Swaps in an antibody Fv against a PqqD family peptide chaperone

The target is an HPr-rel-A system PqqD family peptide chaperone from Eubacteriales.

Target sequence: MIYQKNKKMEYIQNDETSLAVFDPESGDTHFFDEVGIDILGALEEPCDLDMLLQKLCAIYEVSPDEILEDVEEFLQDTVAKRIVEVL

Starting Fv, with heavy chain (HC) and light chain (LC) each numbered sequentially: VH: QVQLVESGPALVKPTQTLTLTCSFSGFSFDTPYLAISWIRQPPGKALEWLALIYGNDQKVYSSSLKTRLTISKDTSKSQVVLTMTNMDPVDTATYYCARSVQLSTKPSVRFHLWGRGTLVTVSS VL: QPVLTQPPSASGTPGQRVTISCSGSSSNIGSNRVSWYQQVPGTAPKLLIYGNNKRPSGVPDRFSGSKSATSASLAISGLQSEDEADYYCAASDSSLGNIPVFGGGTKLTVL

A model of the two together, with the target as the first chain:
């Protein structure tokens, strides 16, 4: 699966640790912390799960096994909310 | 090399306070996504989680033992410290420190890195 | 009594498949992910399974995990003598403040 941040959303970053994402179609607003900002930033360009894990492991200096479960949950949740698209 | 090493072993008398240190190396412990836990195991019995501290100094304690436990970190010494008051012979166990990574707000039971453990004996 | 219930023992012969069960409730296994730990006597526990069914790098694929409703299962296929160990399940428990809880452990004997 190839993932990408949905460019139709409105992104309102208040500071380095706070992001609001507004869906103009549904009217919903979603909030992200520093980790969510990092994951969405890594999905600016199309990215499969393995490449996403490599990018995040470089940021956090951890192994893929240590973050895989959390990254998969983030993708499942954000795809369901249409914040991340499956291409 | 990423490593955790517990202090000890220790022999304490009933009612005394136990102090254990977990010396960590090979990583920085100042971020909100890393946590170090203390987990104990009485001889021949199951593992029991005690407490954790995050790199940003947030702390969580076992509800049943909360009144007896204090966890802290000393960044200058690369150590996490556990104190446990009013020790009793039933607290005799091997005590482990373990590291977890947690990128979500949901609890983690993924302890990828463990220390070797240290025996604490409580006897008169 | 432990929050998560495991059989106290299990056994098998080399080459066979063994399963170890872990029974919980809606506040732990029913709503949270399960990990499994292997502990060879005298050593620290080793993470064997995380996220219900994922293996850390270096864990052989003959180890597998599954979860259904409020129960989890560890399966070991192609049983080997070095698999003789204690096995523990773990999950967070929302009724206890989202802290980790462990099963009582299962001593696996390879005959």
């Amino acid at each position: 699966m190839i993932y990408q941040k949905n460019k139709k959303m409105e992104y309102i970053q208040n500071d380095e640790t706070s992001l609001a994402v507004f869906d103009p179609e549904s009217g919903d607003t979603h909030f992200f912390d520093e980790v969510g900002i990092d994951i969405l930033g890594a999905l600016e360009e199309p990215c499969d799960l393995d490449m996403l894990l490599q990018k995040l492991c470089a940021i956090y200096e951890v192994s893929p096994d240590e973050i895989l479960e959390d990254v998969e949950e983030f993708l499942q949740d954000t795809v369901a909310k249409r914040i991340v698209e499956v291409l | 090399q990423v490593q955790l090493v517990e202090s000890g072993p220790a022999l304490v008398k009933p009612t005394q306070t136990l102090t254990l240190t977990c010396s960590f190396s090979g990583f920085s412990f100042d971020t909100p996504y890393l946590a170090i836990s203390w987990i104990r195991q009485p001889p021949g019995k199951a593992l029991e989680w005690l407490a954790l501290i995050y790199g940003n100094d947030q702390k969580v304690y076992s509800s049943s033992l909360k009144t007896r436990l204090t966890i802290s970190k000393d960044t200058s010494k690369s150590q996490v410290v556990l104190t446990m008051t009013n020790m009793d012979p039933v607290d005799t166990a091997t005590y482990y420190c373990a590291r977890s990574v947690q990128l979500s707000t949901k609890p983690s039971v993924r302890f990828h890195l463990w220390g070797r453990g240290t025996l604490v004996t409580v006897s008169s | 009594q432990p929050v998560l219930t495991q059989p106290p023992s299990a056994s098998g012969t080399p080459g066979q498949r063994v399963t170890i069960s872990c029974s919980g409730s809606s506040s732990n296994i029913g709503s949270n992910r399960v990990s499994w730990y292997q502990q060879v006597p005298g050593t620290a526990p080793k993470l064997l399974i995380y996220g219900n069914n994922k293996r850390p790098s270096g864990v052989p694929d003959r180890f597998s995990g599954s979860k259904s409703a409020t129960s989890a299962s560890l399966a070991i296929s192609g049983l080997q003598s070095e698999d003789e160990a204690d096995y523990y399940c773990a999950a967070s428990d929302s009724s206890l403040g989202n802290i980790p809880v462990f099963g009582g452990g299962t001593k696996l004997t390879v005959l």

The structures and the direction of every binding change are computed predictions, and none has been checked by measurement.

1. Q: In CDR-H3, HC Lys106 forms a salt bridge with target Glu73, and HC His112 lies against target Asp65 and Glu66. Is HC K106R + H112F a predicted gain or loss for binding, in your view?

A: Seemingly a gain, and this variant becomes the incumbent. HC Phe112 covers the same two residues, while HC Arg106 has no steady partner in this model. The phenyl ring may pack better, but neither swap is tested alone.

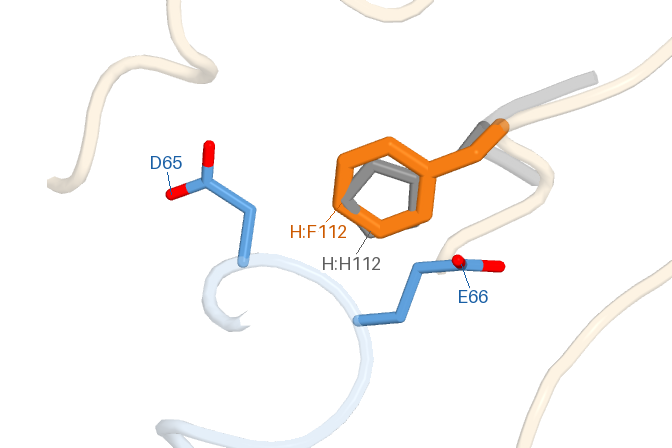
HC H112F beside target Asp65 and Glu66, with the old side chain gray, the new one orange and target residues blue. Dashes in these pictures mark polar contacts in a single prediction; a bond that most other predictions lack is treated as absent in the text.

2. Q: HC Pro32 grazes target Glu34, HC Ser104 rests on target Asp70, and LC Gly51 skims target Glu69. Briefly: HC P32Y + HC S104T + LC G51S and predicted binding?

A: Little effect, so the incumbent stays. HC Tyr32 reaches target Glu34 and Val35, HC Thr104 stays on Asp70, and LC Ser51 hydrogen-bonds to Glu69. The added contacts bring no clear benefit.

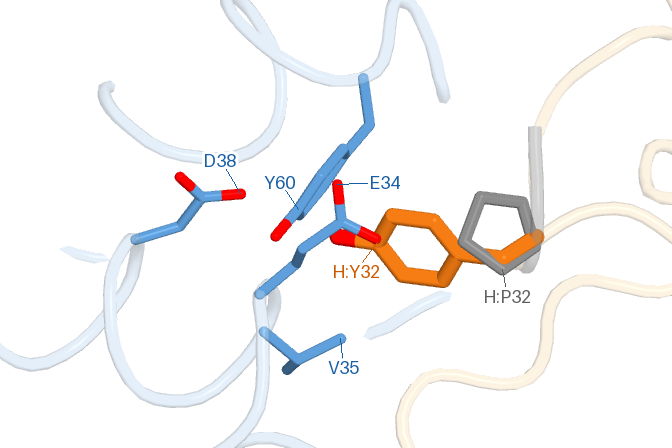
HC P32Y with target Glu34, Val35, Asp38 and Tyr60.

3. Q: HC Pro32 and Ser104 sit as before, and HC Tyr54 in CDR-H2 has no lasting target contact. Does HC P32Y + Y54W + S104T improve predicted binding?

A: Yes, and all three swaps carry forward. HC Tyr32 now packs against target Glu34, Val35 and Tyr60 and hydrogen-bonds to Asp38, plausibly using both ring and hydroxyl. HC Thr104 rests on target Asp70, and HC Trp54 makes no steady contact. The difference from variant 2 could reflect an indirect effect of HC Trp54 or the retention of LC Gly51.

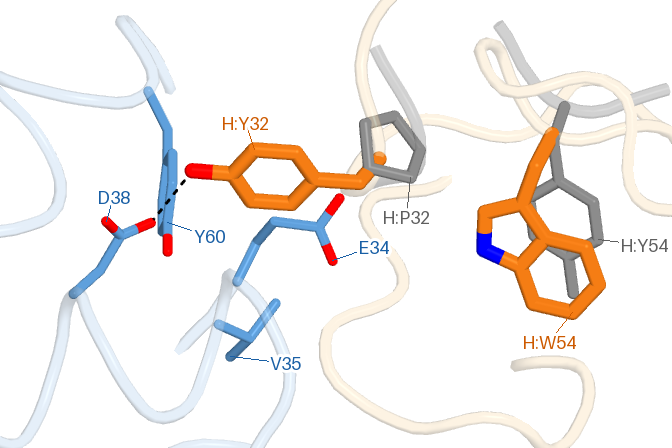
HC P32Y + Y54W with target Glu34, Val35, Asp38 and Tyr60.

4. Q: HC Leu103 nestles among target Val35, Tyr60, Ile67 and Asp70. HC Arg110 pairs with target Glu69 and Asp70, and LC Arg33 with target Glu72. Does HC L103T + HC R110N + LC R33Y show enhanced predicted affinity over the incumbent?

A: No, greatly diminished. HC Thr103 adds a hydrogen bond to target Asp70 but loses Tyr60 and Ile67. HC Asn110 and LC Tyr33 touch only target Glu69. Lost hydrophobic packing and lost salt bridges probably both matter.

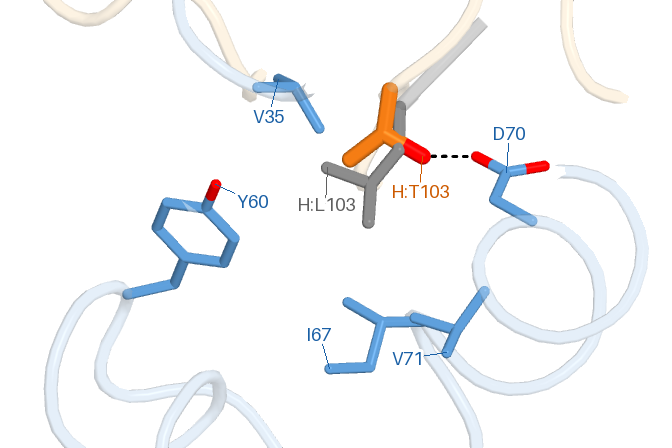
HC L103T with target Val35, Tyr60, Ile67, Asp70 and Val71.

5. Q: HC Leu103 fills its largely hydrophobic patch, framework LC Tyr50 hydrogen-bonds to target Asp65, and LC Pro56 brushes that aspartate. Is HC L103D + LC Y50F + LC P56N predicted to outperform the incumbent?

A: No, it underperforms badly. The model finds no reliable placement, so new contacts are unknown. A carboxylate among nonpolar residues and beside target Asp70 is a likely liability.

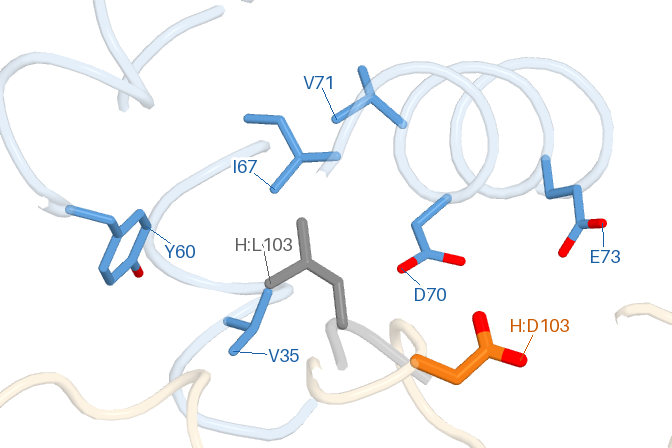
HC L103D with target Val35, Tyr60, Ile67, Asp70, Val71 and Glu73.

6. Q: HC Tyr33 leans on target Tyr60, HC Leu34 has no steady partner, and LC Tyr50 holds target Asp65. Tell me if HC Y33R + HC L34Y + LC Y50E compromises predicted binding.

A: Yes, severely. HC Arg33 touches target Val35 and Tyr60, and HC Tyr34 reaches Val62 and the Tyr60 backbone. LC Glu50, however, gives up target Asp65 and sits near Glu69, where like charges probably repel.

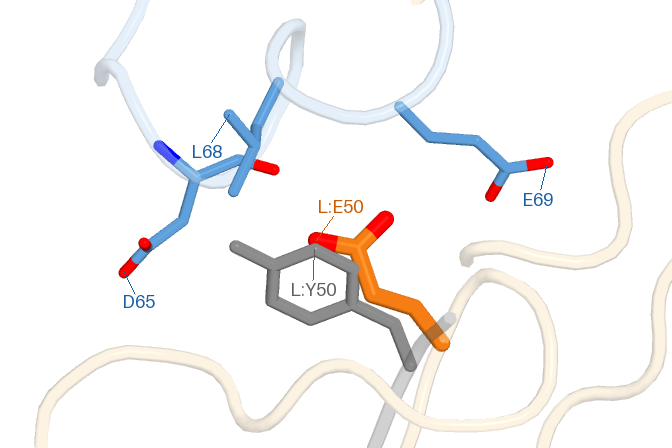
LC Y50E with target Asp65, Leu68 and Glu69.

7. Q: HC Tyr33 contacts target Tyr60, HC Arg110 bridges target Glu69 and Asp70, and HC Phe112 covers target Asp65 and Glu66. Would you call HC Y33R + R110K + F112R a predicted gain or loss?

A: Seemingly a large loss. HC Lys110 keeps both salt bridges and HC Arg112 adds one to target Asp65, but HC Arg33 leaves target Tyr60 for Val35. Extra positive charge apparently cannot make up for the two aromatic rings, even on this acidic surface.

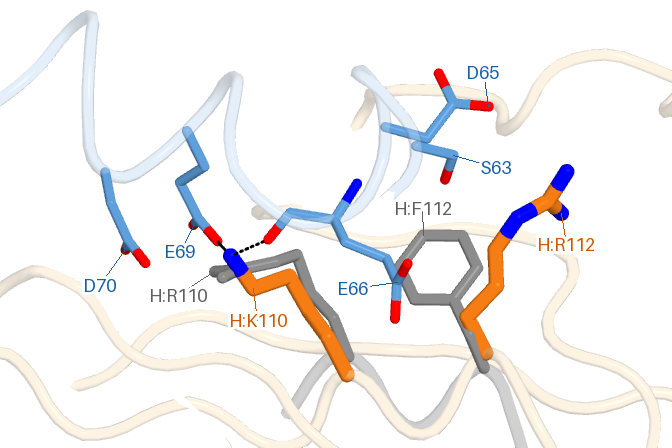
HC R110K + F112R with target Ser63, Asp65, Glu66, Glu69 and Asp70.

8. Q: HC Tyr33 meets target Tyr60, HC Thr104 meets target Asp70, and LC Arg55 hardly reaches target Asp65. Briefly: HC Y33I + HC T104P + LC R55K and predicted binding?

A: Sharply impairs it. HC Ile33 keeps target Tyr60 and LC Lys55 stays marginal, but HC Pro104 shifts to target Asp33 and Val35. HC Tyr32 and Leu103 both lose target Tyr60, suggesting that proline or the smaller isoleucine disturbs the loops' fit.

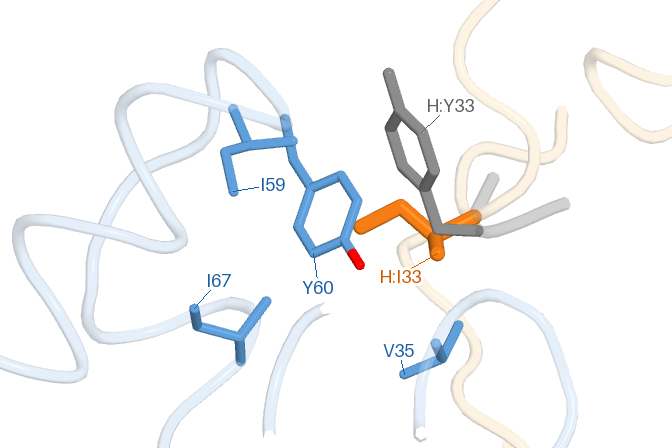
HC Y33I with target Val35, Ile59, Tyr60 and Ile67.

9. Q: HC Val101 sits against target Val62, Glu66 and Ile67. Besides its salt bridges, HC Arg110 hydrogen-bonds to the target's Glu66 backbone. Does HC V101A + R110S improve predicted binding?

A: No, it makes binding much worse. HC Ala101 retains only target Glu66, and HC Ser110 has no stable contact. Both seem too short. LC Arg33 picks up target Glu69 and Asp70 in place of Glu72, without rescuing the variant.

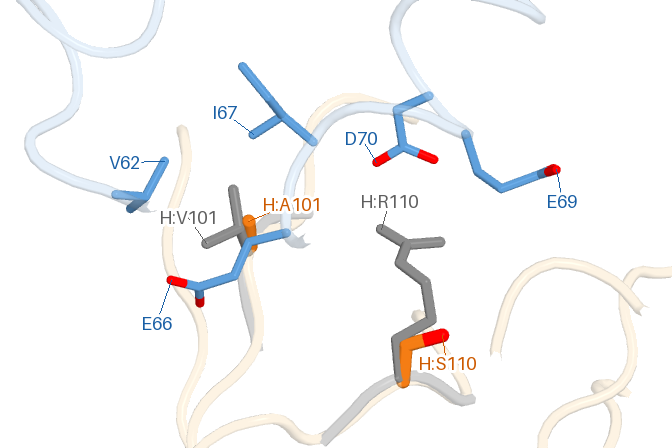
HC V101A + R110S with target Val62, Glu66, Ile67, Glu69 and Asp70.

10. Q: HC Gln102 grazes target Asp70, HC Leu103 occupies the patch around target Ile67, and HC Phe112 covers target Asp65 and Glu66. Does HC Q102K + L103H + F112H show enhanced predicted affinity?

A: No, much diminished, and the docking is too uncertain to assign contacts. Polar histidine may fit poorly at HC 103, and F112H also undoes part of variant 1.

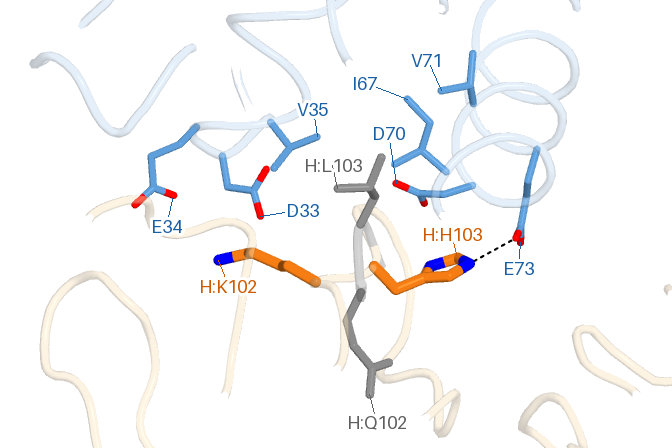
HC L103H + Q102K with target Asp33, Glu34, Val35, Ile67, Asp70, Val71 and Glu73.

11. Q: HC Phe112 and LC Tyr50 both contact target Asp65, and LC Arg33 pairs with target Glu72. Is HC F112Y + LC R33Q + LC Y50F predicted to outperform the incumbent?

A: No, it underperforms. HC Tyr112 gains a hydrogen bond to the target's Asp65 backbone, but LC Phe50 loses its bond to that residue and LC Gln33 forfeits the salt bridge. The losses likely outweigh the gain.

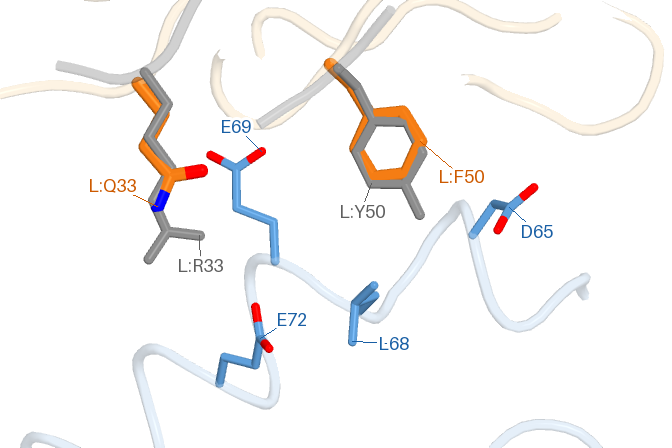
LC Y50F + R33Q with target Asp65, Leu68, Glu69 and Glu72.

12. Q: HC Tyr32 spans target Glu34, Val35, Asp38 and Tyr60. HC Arg99 pairs with target Glu66, and HC Arg110 with target Glu69 and Asp70. Tell me if HC Y32N + R99Y + R110Y compromises predicted binding.

A: Yes, heavily, and no dependable binding arrangement emerges. Removing two cations that face the acidic helix, along with a well-packed ring, is a plausible cause.

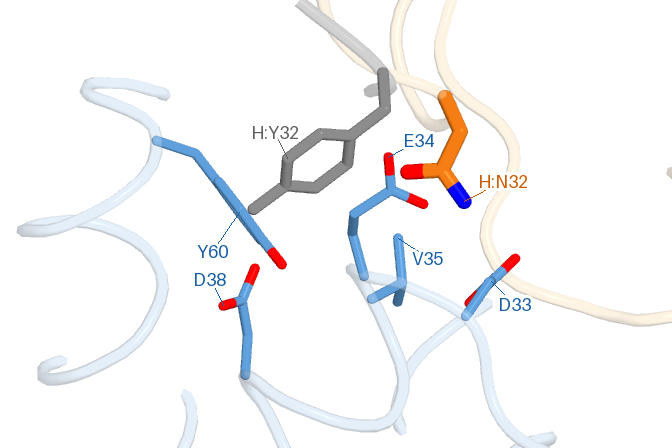
HC Y32N, laid onto the earlier design's pose, with target Asp33, Glu34, Val35, Asp38 and Tyr60.

13. Q: HC Val101 touches target Val62, Glu66 and Ile67, HC Thr104 touches target Asp70, and the LC Ser57 backbone bonds to target Asp65. Is HC V101I + HC T104Y + LC S57Y a predicted gain or loss, in your view?

A: Seemingly a loss. HC Tyr104 extends to target Glu73, Phe74 and Asp77, and LC Tyr57 keeps the backbone bond. Yet HC Ile101 loses target Ile67 and HC Tyr32 loses target Tyr60, so added bulk may unsettle the central packing.

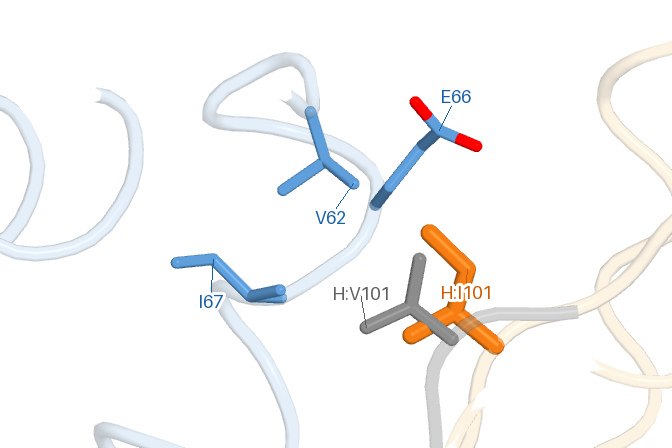
HC V101I with target Val62, Glu66 and Ile67.

14. Q: HC Tyr33 rests on target Tyr60, and HC Val101 on target Val62, Glu66 and Ile67. Briefly: HC Y33R + V101I and predicted binding?

A: Greatly impairs it. HC Ile101 keeps all three partners, while HC Arg33 abandons target Tyr60 for Val35 and a salt bridge with Asp33. Each variant carrying Y33R fares far worse, which casts suspicion on that swap without isolating it.

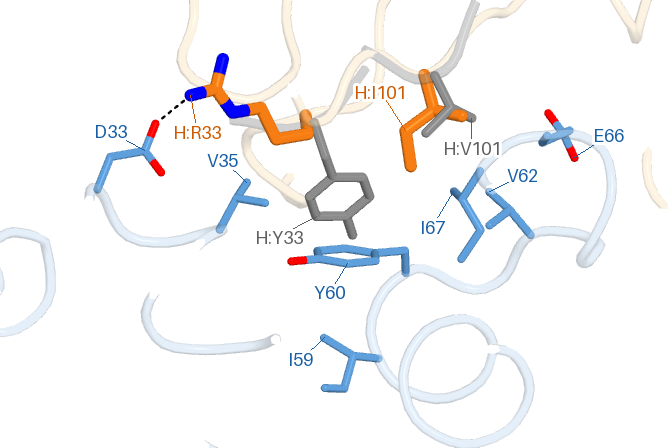
HC V101I + Y33R with target Asp33, Val35, Ile59, Tyr60, Val62, Glu66 and Ile67.

15. Q: HC Leu34 has no consistent target contact, and LC Arg55 only skims target Asp65. Does HC L34R + LC R55M improve predicted binding?

A: No, it makes binding worse. HC Arg34 hydrogen-bonds to the backbone of target Tyr60 and Glu61, and LC Met55 stays peripheral. HC Tyr32 trades packing on target Tyr60 for a hydrogen bond, and HC Val101 loses target Ile67. The new polar bonds may come at the expense of snug packing.

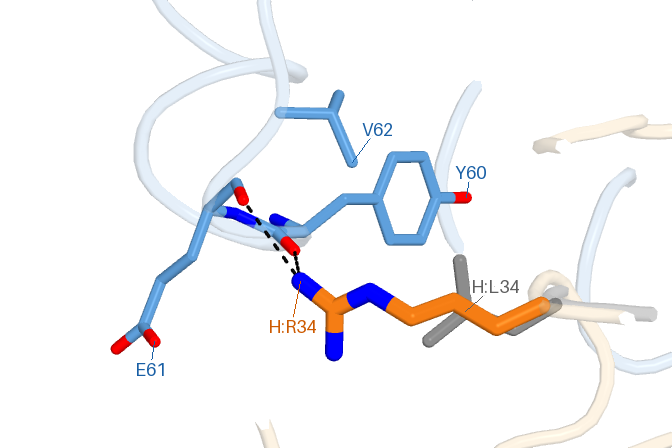
HC L34R with target Tyr60, Glu61 and Val62.

16. Q: HC Tyr32 packs around target Val35 and bonds to Asp38, HC Arg106 pairs with target Glu73 in the incumbent, and LC Tyr50 bonds to target Asp65. Does HC Y32P + HC R106M + LC Y50L show enhanced predicted affinity?

A: No, diminished. HC Pro32 has no steady contact, and HC Met106 and LC Leu50 scarcely reach the target. These nonpolar side chains cannot replace the lost hydrogen bonds and salt bridge, which probably explains the decline.

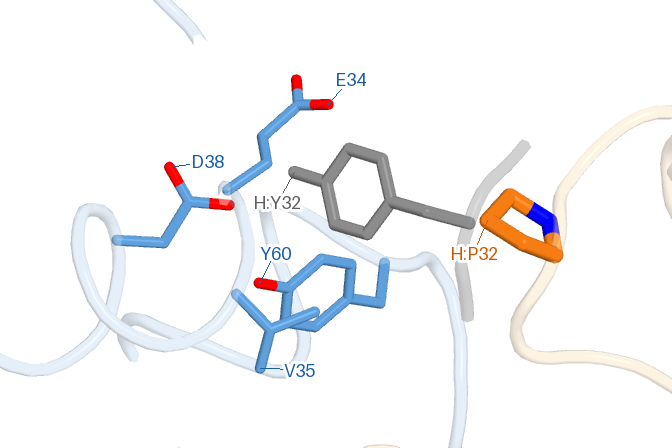
HC Y32P with target Glu34, Val35, Asp38 and Tyr60.

17. Q: HC Leu34 lacks a steady partner, and HC Arg99 pairs with target Glu66. Is HC L34T + R99K predicted to outperform the incumbent?

A: No, it underperforms. HC Lys99 keeps the salt bridge and HC Thr34 still has no partner. Apart from HC Val101 losing target Ile67, the contacts offer little explanation.

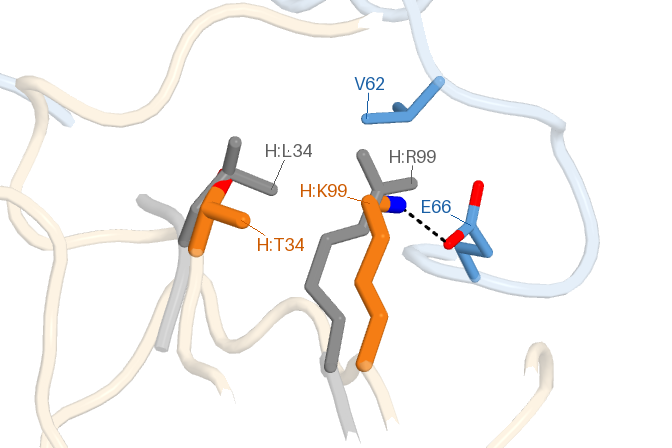
HC R99K + L34T with target Val62 and Glu66.

The best design is variant 3, which carries HC P32Y + Y54W + S104T + K106R + H112F. It is predicted to bind far better than the starting Fv, with a confidently modelled interface.

Final sequence: VH: QVQLVESGPALVKPTQTLTLTCSFSGFSFDTYYLAISWIRQPPGKALEWLALIWGNDQKVYSSSLKTRLTISKDTSKSQVVLTMTNMDPVDTATYYCARSVQLTTRPSVRFFLWGRGTLVTVSS VL: QPVLTQPPSASGTPGQRVTISCSGSSSNIGSNRVSWYQQVPGTAPKLLIYGNNKRPSGVPDRFSGSKSATSASLAISGLQSEDEADYYCAASDSSLGNIPVFGGGTKLTVL

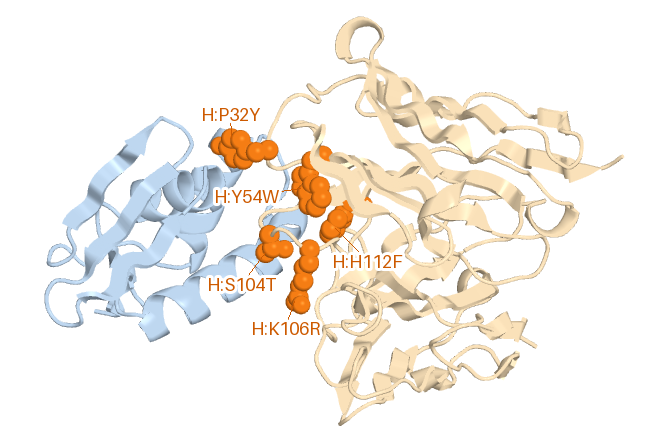
The whole final complex, with the target pale blue, the binder pale orange and side chains that differ from the start as orange spheres.

Because swaps come in groups, the preferences at single positions are inferences. The predictions favor close packing on the target's Val35, Tyr60, Val62 and Ile67, supplied by aliphatic HC Val101 and Leu103 and aromatic HC Tyr32 and Tyr33. HC Tyr32 also offers a hydroxyl to target Asp38.

Along the target's acidic helix, they favor long cationic side chains: HC Arg99 for Glu66, HC Arg110 for Glu69 and Asp70, HC Arg106 for Glu73, and LC Arg33 and Lys54 for Glu72. Around target Asp65, they favor the ring of HC Phe112 and the ring and hydroxyl of LC Tyr50.

They disfavor polar residues at HC 103, arginine at HC 33, proline or tyrosine at HC 104, an acid at LC 50, and removing the charge at HC 110. New polar contacts appear to be a poor trade when they loosen the packing on target Tyr60 and Ile67.